# Designing a minibinder against an actinomycete AraC regulator

A tryptophan sits at the heart of the site on this AraC transcriptional regulator from Actinomycetes, in a largely helical patch of phenylalanines and leucines bordered by arginines. The starting design was an 80-residue minibinder with three helices.

Target sequence: MPCYALDRLDDPALDVAGLAGAARLSRRTFDRRFRETTGCSPLQWLLHQRVLHAQHVLSTTDLDIDAVARAGGFTDGVTMRPHFRRIVGVPPQSYRATFRTT

Starting binder: MFEEFFKRFAAFLSAESAEEDKNLAEEDIEFLEEMLSELKEAIEEAGGEDTPEGRFYKNQYEQMKKIYEIFKEVLEEIEN

This is the structural model for those sequences.
């Protein structure tokens, strides 16, 4: 999945020239280094890590899907499910069933 | 520890000023140092890097270490 090119969400030429100077310098550098190191924006990386942590909790506990989602930082299983399916490749309940077949 | 880190990192990404960015980054660095130490202990408790649980913790350790180093680099640049 490609990381989106950064849109001008907060057009700096118009609204934030004074505020953006210092904050953008450090945040822009952080975002650049982050993308160079990880291949994704910080927000995309965070979403990916939330899913991976939920996947681990799902495979190592008997917590229900809503509790698993909350452990991964999601509001509930409904919110987590599309991200989990996209990143892991199967829905959370299907993933758990696969782990129980030893 | 992961849930708390995810909350702290989200707060850092939402910061609106350079001073807030610096303060939150410093807190994330301190939290990450503790987290990296705990992850190393978790690898050993799981039986090393070659067990399934140890490999999970090893992978998390490597990811968090990368983030930790980025935070440190950015803070060094701010101090210039």
């Amino acid at each position: 999945m490609p990381c989106y090119a950064l849109d001008r969400l907060d057009d700096p030429a118009l609204d934030v020239a004074g505020l953006a100077g210092a904050a953008r310098l450090s945040r822009r550098t952080f975002d650049r280094r982050f993308r160079e190191t990880t291949g994704c924006s910080p927000l995309q990386w965070l979403l990916h890590q939330r899913v991976l942590h939920a996947q681990h909790v799902l495979s190592t506990t008997d917590l229900d899907i809503d509790a698993v989602a909350r452990a991964g930082g999601f509001t509930d299983g409904v919110t987590m499910r599309p991200h989990f399916r996209r990143i892991v490749g199967v829905p959370p309940q299907s993933y758990r069933a696969t782990f129980r077949t030893t | 520890m992961f849930e708390e880190f995810f909350k702290r990192f989200a707060a850092f990404l939402s910061a609106e000023s350079a001073e807030e960015d610096k303060n939150l980054a410093e807190e994330d660095i301190e939290f990450l140092e503790e987290m990296l130490s705990e992850l190393k202990e978790a690898i050993e408790e799981a039986g090393g890097e070659d067990t399934p649980e140890g490999r999970f913790y090893k992978n998390q350790y490597e990811q968090m270490k990368k983030i930790y180093e980025i935070f440190k680099e950015v803070l060094e640049e701010i101090e210039n």

All structures here were computer models, and every effect on binding was predicted from them rather than measured. Substitutions always refer to the binder, and each trial was compared with the baseline, the best design up to that point.

## 1. Positions 6, 9 and 70

This trial combined p.Phe6Thr, p.Phe9Ile and p.Ile70Tyr. Binder Phe6 had rested on target Leu46, Gln49, Arg50 and His53; Phe9 on Phe30, Phe34, Pro42, Trp45 and Leu46; and Ile70 on Phe30, Arg33, Phe34 and Thr37. The set was expected to hurt binding severely, and no reliable complex emerged. Removing two rings probably hollowed the interface, though tyrosine may also have crowded it.

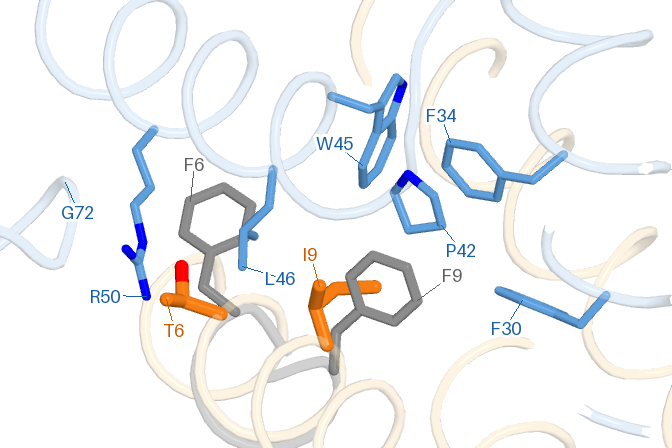
p.Phe6Thr and p.Phe9Ile, overlaid on the earlier pose near target Phe34, Trp45 and Leu46, with old side chains gray, new ones orange and target residues blue. Each close-up shows one of several predicted models, with close polar atoms joined by dashes; the text counts only contacts that most of the models share.

## 2. Positions 15 and 67

p.Ala15Gly changed a loop residue grazing target Arg27, and p.Ile67Leu one lying against target Phe34 and Trp45. The pair was expected to hurt, and its placement was uncertain. Leucine's different branching or a looser loop could have been responsible.

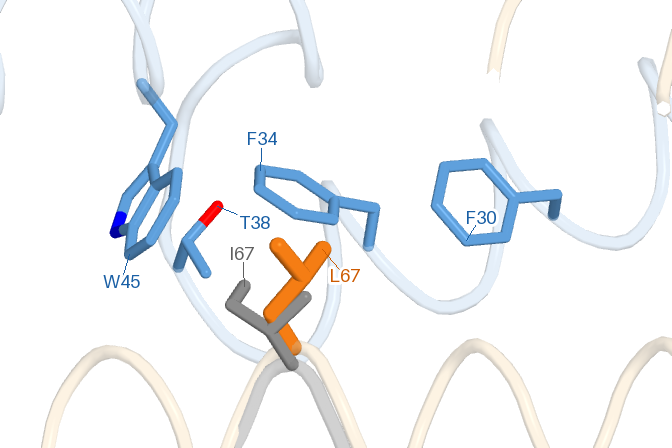
p.Ile67Leu beside target Phe34 and Trp45.

## 3. Positions 5 and 57

p.Phe5Tyr added a hydroxyl to a ring touching target Trp45, while p.Tyr57Phe removed one from a ring skimming target His56. Though conservative, they were expected to hurt badly. Without a dependable model the cause stayed open, but burying an unpaired hydroxyl can be costly.

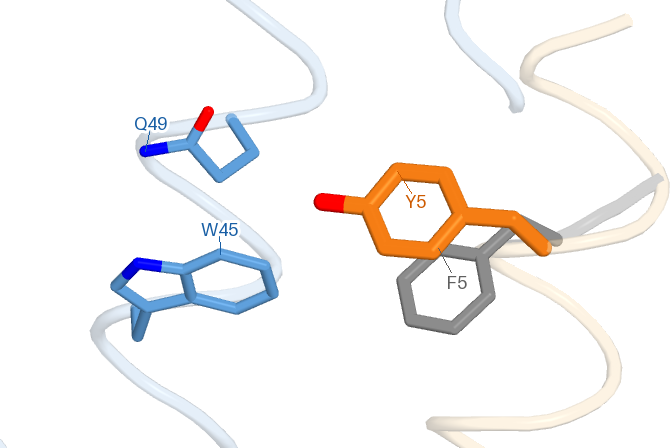
p.Phe5Tyr, overlaid on the earlier pose near target Trp45 and Gln49.

## 4. Positions 63 and 80

p.Gln63Glu altered a hydrogen-bond partner of target Trp45, and p.Asn80Gln a terminal residue without steady contacts. Together they were expected to help, and both entered the baseline. Glu63 kept the bond and Gln80 remained free, so the contacts did not explain the gain. A carboxylate may accept the indole's hydrogen bond more strongly than an amide.

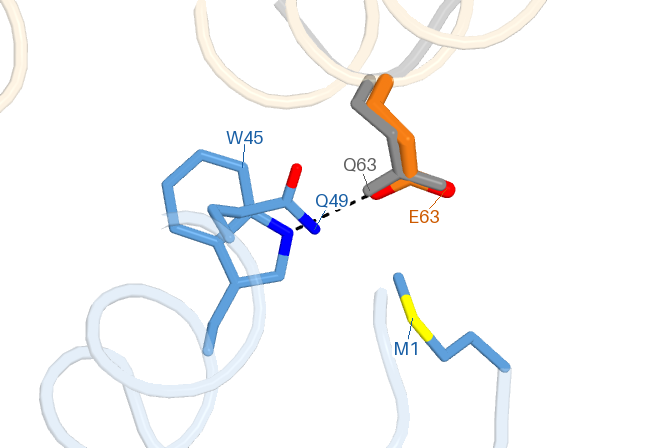
p.Gln63Glu beside target Trp45 and Gln49.

## 5. Positions 9 and 78

p.Phe9Leu replaced the ring nestled among target Phe30, Phe34, Pro42, Trp45 and Leu46, and p.Ile78Gln a residue touching target Ser26. A large loss of binding was expected, with no trustworthy pose. Leucine, like isoleucine earlier, may have underfilled the pocket, although neither was tested alone.

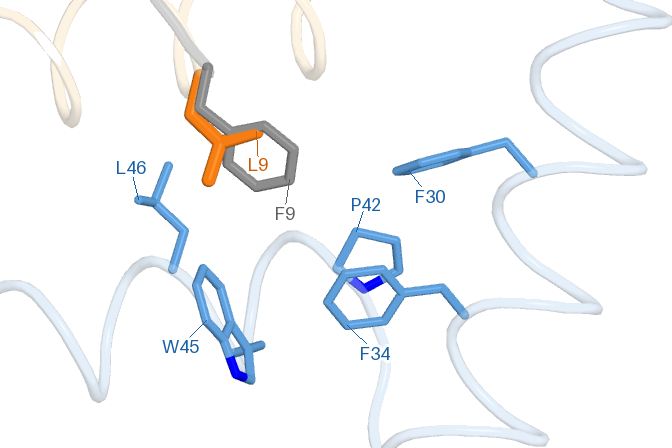
p.Phe9Leu among target Phe30, Phe34, Pro42, Trp45 and Leu46.

## 6. Positions 63, 67 and 71

p.Glu63Pro, p.Ile67Val and p.Phe71Trp all fell in the third helix. The old residues had, respectively, hydrogen-bonded to target Trp45, touched Phe34 and Trp45, and touched Phe30. The combination was expected to hurt greatly and could not be placed reliably. Proline, which disrupts helices and cannot make that side-chain bond, was a likely culprit, as was tryptophan's bulk.

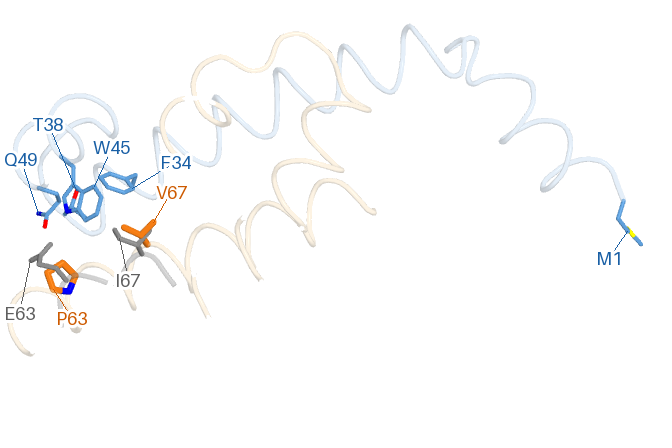
p.Ile67Val and p.Glu63Pro near target Phe34, Trp45 and Gln49.

## 7. Positions 16, 21 and 67

p.Glu16Val and p.Asp21Glu changed residues lightly touching the target's stretch from Ala23 to Arg27, while p.Ile67Phe enlarged the one against target Phe34 and Trp45. These were expected to hurt heavily, leaving the binding mode unresolved. A ring at position 67 may have lacked room.

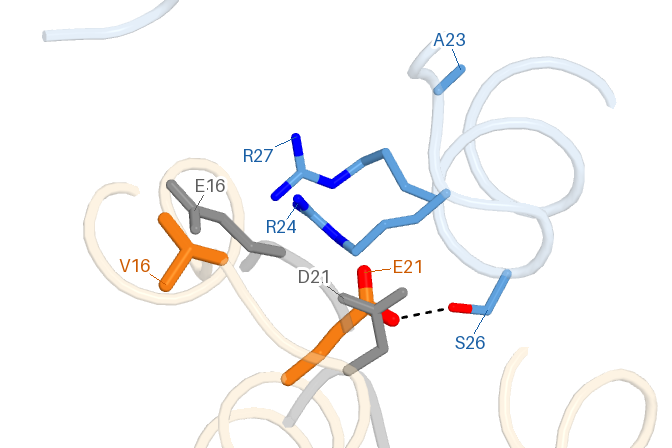
p.Asp21Glu and p.Glu16Val near target Ala23, Arg24, Ser26 and Arg27.

## 8. Positions 56 and 71

p.Phe56Met and p.Phe71Leu removed rings lying against target His56 and Phe30, respectively. The pair was expected to hurt. Both replacements kept those partners, but binder Val74 lost target Thr29. Aliphatic chains perhaps matched the target's flat rings less well.

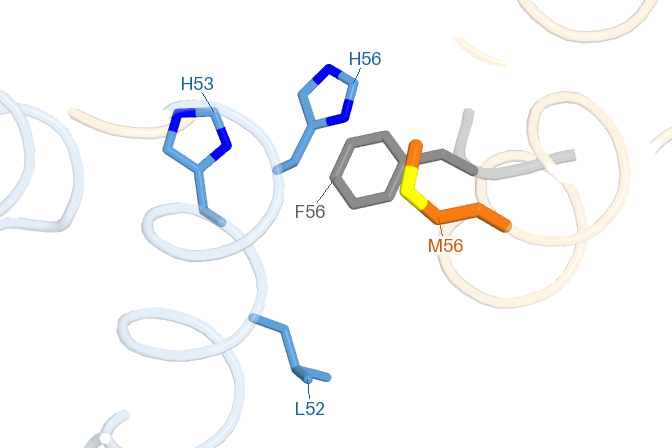
p.Phe56Met beside target Leu52, His53 and His56.

## 9. Positions 10 and 13

p.Ala10Lys lengthened a residue just reaching target Leu46 and Arg50. Alongside it, p.Leu13Ile reshaped one that touched target Pro42 and Leu43 and hydrogen-bonded through the backbone to Arg27. Little change in binding was expected, so the baseline stood. Lys10 lay along target Leu43 and Leu46, while Ile13 kept the old contacts and added Leu46. Extra contact evidently did not guarantee a gain.

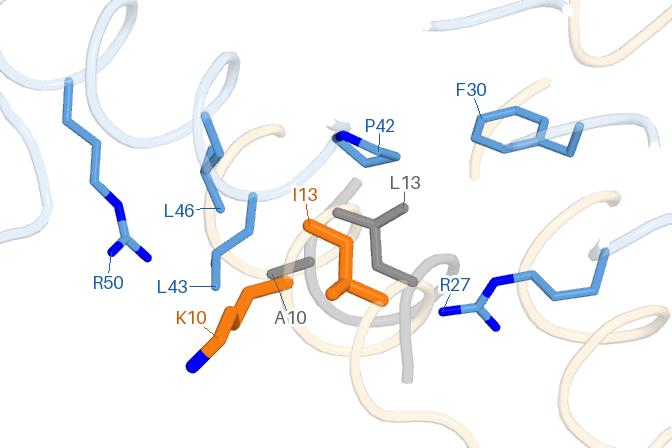
p.Leu13Ile and p.Ala10Lys near target Pro42, Leu43, Leu46 and Arg50.

## 10. Positions 56 and 74

p.Phe56Gln and p.Val74Asn put amides where nonpolar groups had met target His56 and target Thr29 and Phe30, respectively. They were expected to hurt sharply, and no convincing pose formed. Burying amides without hydrogen-bond partners was a plausible cost.

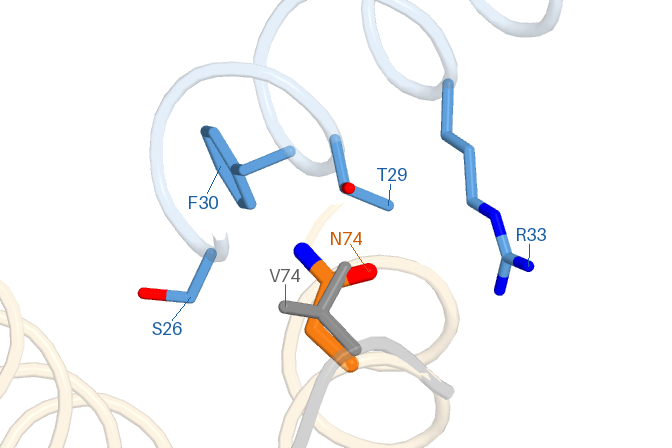
p.Val74Asn, overlaid on the earlier pose near target Thr29, Phe30 and Arg33.

## 11. Positions 2, 16 and 21

p.Phe2Asn removed a ring from target His53, while p.Glu16Trp and p.Asp21Ile replaced acids skirting the target between Ala23 and Arg27. The trio was expected to hurt considerably, and its position was uncertain. Either the lost ring or the new hydrophobic bulk might have been to blame.

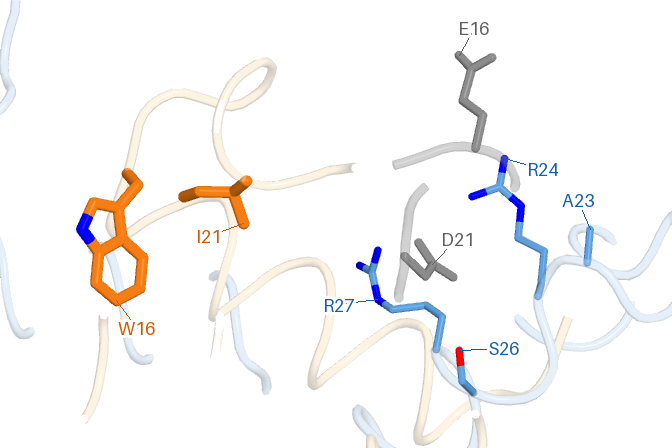
p.Glu16Trp and p.Asp21Ile, overlaid on the earlier pose near target Ala23, Arg24 and Arg27.

## 12. Positions 21 and 78

Next came p.Asp21Met and p.Ile78Ala. Binder Asp21, salt-bridged to target Arg27 in the starting design, now only grazed Ala23, Ser26 and Arg27, while Ile78 touched target Ser26. The pair was expected to help greatly and became the baseline.

Met21 settled against target Leu25 and Arg27, and Ala78 against Arg24 and Leu25. Binder Val74 traded target Thr29 for Leu25 and Arg33, and binder Ala18 lost target Ala23. Flexible methionine and small alanine together probably let the target's loop fit more closely.

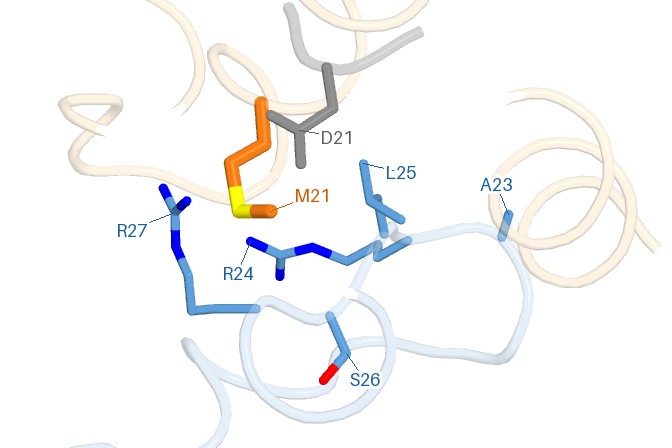
p.Asp21Met beside target Leu25, Ser26 and Arg27.

## 13. Positions 10, 25 and 67

This trial joined p.Ala10Asp, p.Ala25Met and p.Ile67Val. Binder Ala10 had brushed target Leu46 and Arg50, Ala25 had brushed Leu25, and Ile67 had rested on Phe34 and Trp45. The set was expected to help, and all three were carried forward.

Asp10 formed a salt bridge with target Arg50, Met25 reached Leu25 and Phe30, and Val67 kept both aromatic partners. Binder Phe9, Glu63 and Val74 lost packing against target Phe30, Trp45 and Leu25, respectively. Methionine's added nonpolar surface may have contributed, though nothing isolated it. Valine's tolerance here pointed to the other substitutions in trial 6.

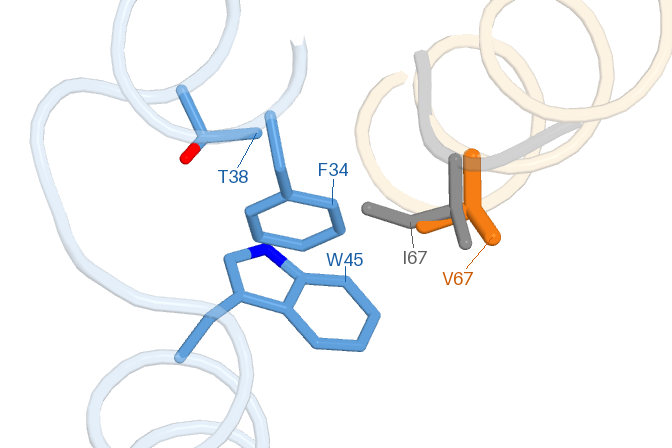
p.Ile67Val beside target Phe34, Thr38 and Trp45.

## 14. Positions 12 and 56

p.Phe12Tyr modified a residue touching target Phe30 and hydrogen-bonded through the backbone to Arg27; p.Phe56Leu replaced the ring on target His56. Binding was expected to suffer greatly, and no dependable arrangement emerged. Every replacement of binder Phe56 had accompanied a loss, suggesting that its ring mattered, but the new hydroxyl could also have hurt.

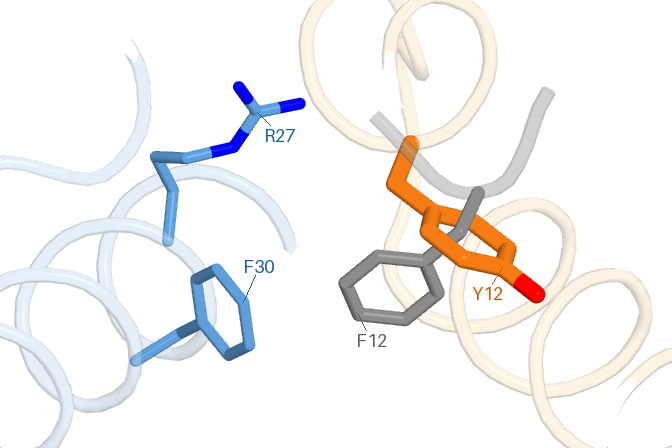
p.Phe12Tyr beside target Arg27 and Phe30.

## 15. Positions 18 and 30

p.Ala18Glu changed a residue skimming target Ala22 and Leu25, and p.Glu30Ala one without steady contacts. They were expected neither to help nor to hurt, and were not kept. Glu18 leaned on target Leu25 and Ala30 stayed clear, while binder Leu13 lost its backbone bond to target Arg27, perhaps offsetting any gain.

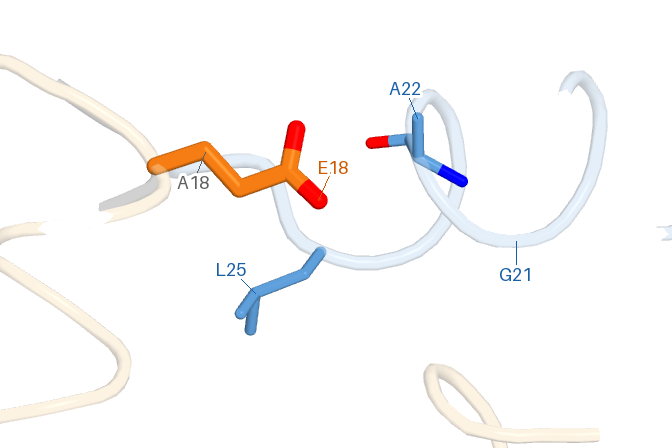
p.Ala18Glu near target Ala22 and Leu25.

## 16. Positions 50 and 70

p.Asp50Asn neutralized a loop residue with no lasting target contact, while p.Ile70Val shortened one touching target Phe30, Phe34 and Thr37. Expected binding stayed level, as did the baseline. Val70 kept those partners and added Arg33, so a smaller branched chain seemed sufficient. Binder Val74 gained target Phe30, while Leu13 lost its bond to target Arg27.

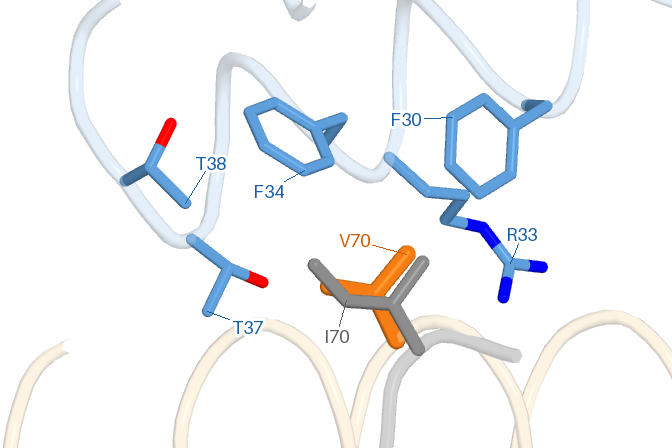
p.Ile70Val among target Phe30, Arg33, Phe34 and Thr37.

## 17. Positions 53 and 80

p.Glu53Ser trimmed a residue grazing target His56 and Thr60, and p.Gln80Asn one now hydrogen-bonded through the backbone to target Arg24. No real difference was expected, and neither was adopted. Both kept their contacts, which apparently depended little on side-chain length, and binder Glu77 gained a backbone bond to target Arg24.

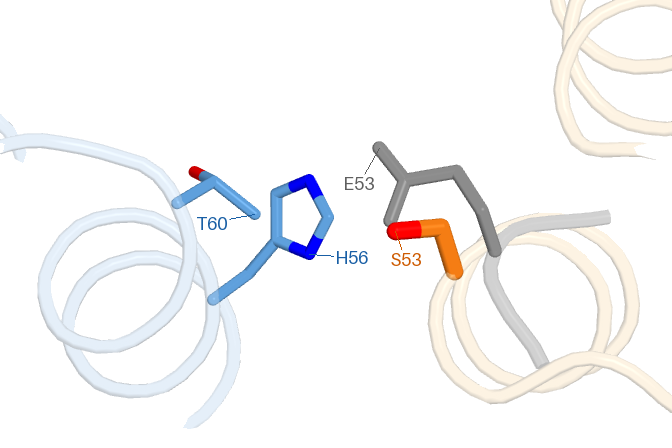
p.Glu53Ser near target His56 and Thr60.

## 18. Positions 16 and 53

p.Glu16Leu replaced a loop acid without steady contacts, and p.Glu53Leu the acid near target His56 and Thr60. They were expected to hurt markedly. Neither leucine found a steady partner, and the binder shifted. Its Leu13 and Ala15 lost backbone bonds to target Arg27, and Met21 left target Leu25. Exposed hydrophobic groups may have favored a different pose.

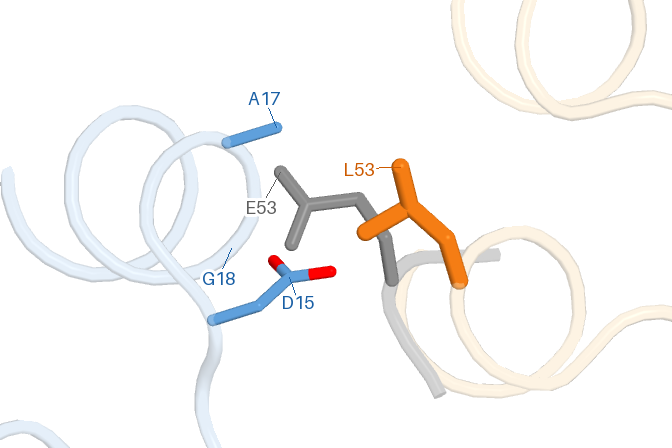
p.Glu53Leu near target Asp15, Ala17 and Gly18, with the old binder overlaid on the new pose.

## 19. Positions 10 and 16

p.Asp10Arg reversed the charge of the residue salt-bridged to target Arg50, and p.Glu16Gly removed a side chain lacking steady contacts. Binding was expected to be essentially unchanged, and the baseline remained. Arg10 placed a like charge near target Arg50, while binder Glu63 gained contact with target Gln49. The salt bridge therefore seemed dispensable and an unlikely main source of the gain in trial 13.

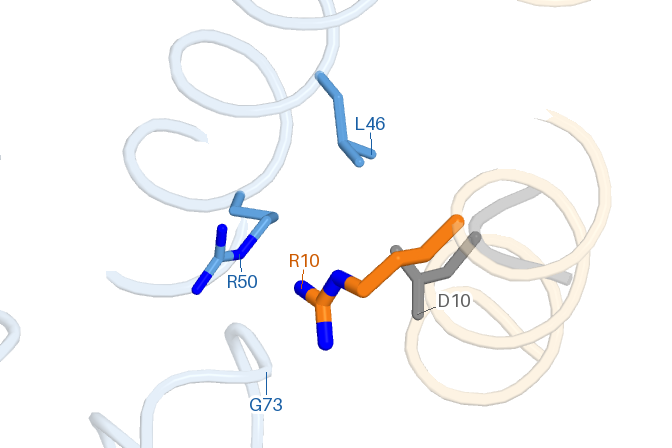
p.Asp10Arg near target Leu46 and Arg50.

## What this target wants from a binder

The best design came from trial 13 and carried p.Ala10Asp, p.Asp21Met, p.Ala25Met, p.Gln63Glu, p.Ile67Val, p.Ile78Ala and p.Asn80Gln. It was expected to bind far better than the start, with a confidently modelled interface.

Final binder: MFEEFFKRFDAFLSAESAEEMKNLMEEDIEFLEEMLSELKEAIEEAGGEDTPEGRFYKNQYEEMKKVYEIFKEVLEEAEQ

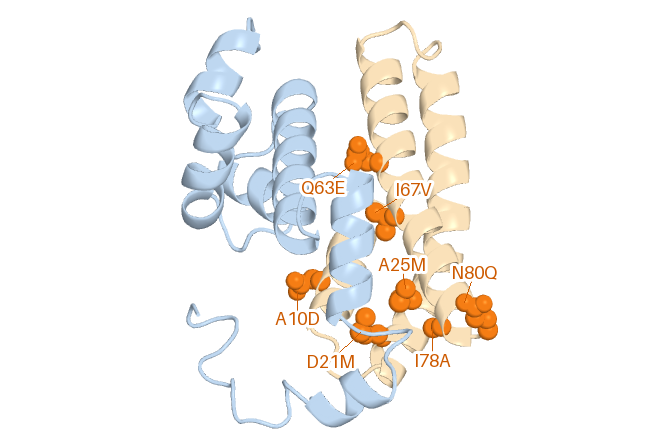
The whole final complex, with the target pale blue, the binder pale orange and side chains differing from the start as orange spheres.

The predictions favored an aromatic core: binder Phe5 and Phe9 at target Trp45, Phe6 across Leu46 to His53, Phe12 and Phe71 at Phe30, and Phe2 and Phe56 at His53 and His56. They also favored valine or isoleucine at binder positions 67 and 70 against target Phe34, with glutamate at 63 hydrogen-bonded to Trp45. Around target Leu25, the preferred combination was methionine at binder positions 21 and 25 and alanine at 78. Position 10 tolerated either charge.

The predictions disfavored replacing the core phenylalanines, even with tyrosine, as well as proline at 63, leucine or phenylalanine at 67, asparagine at 74, and hydrophobic residues at 16 and 53. Because substitutions always came in groups, these preferences remained inferences about each position.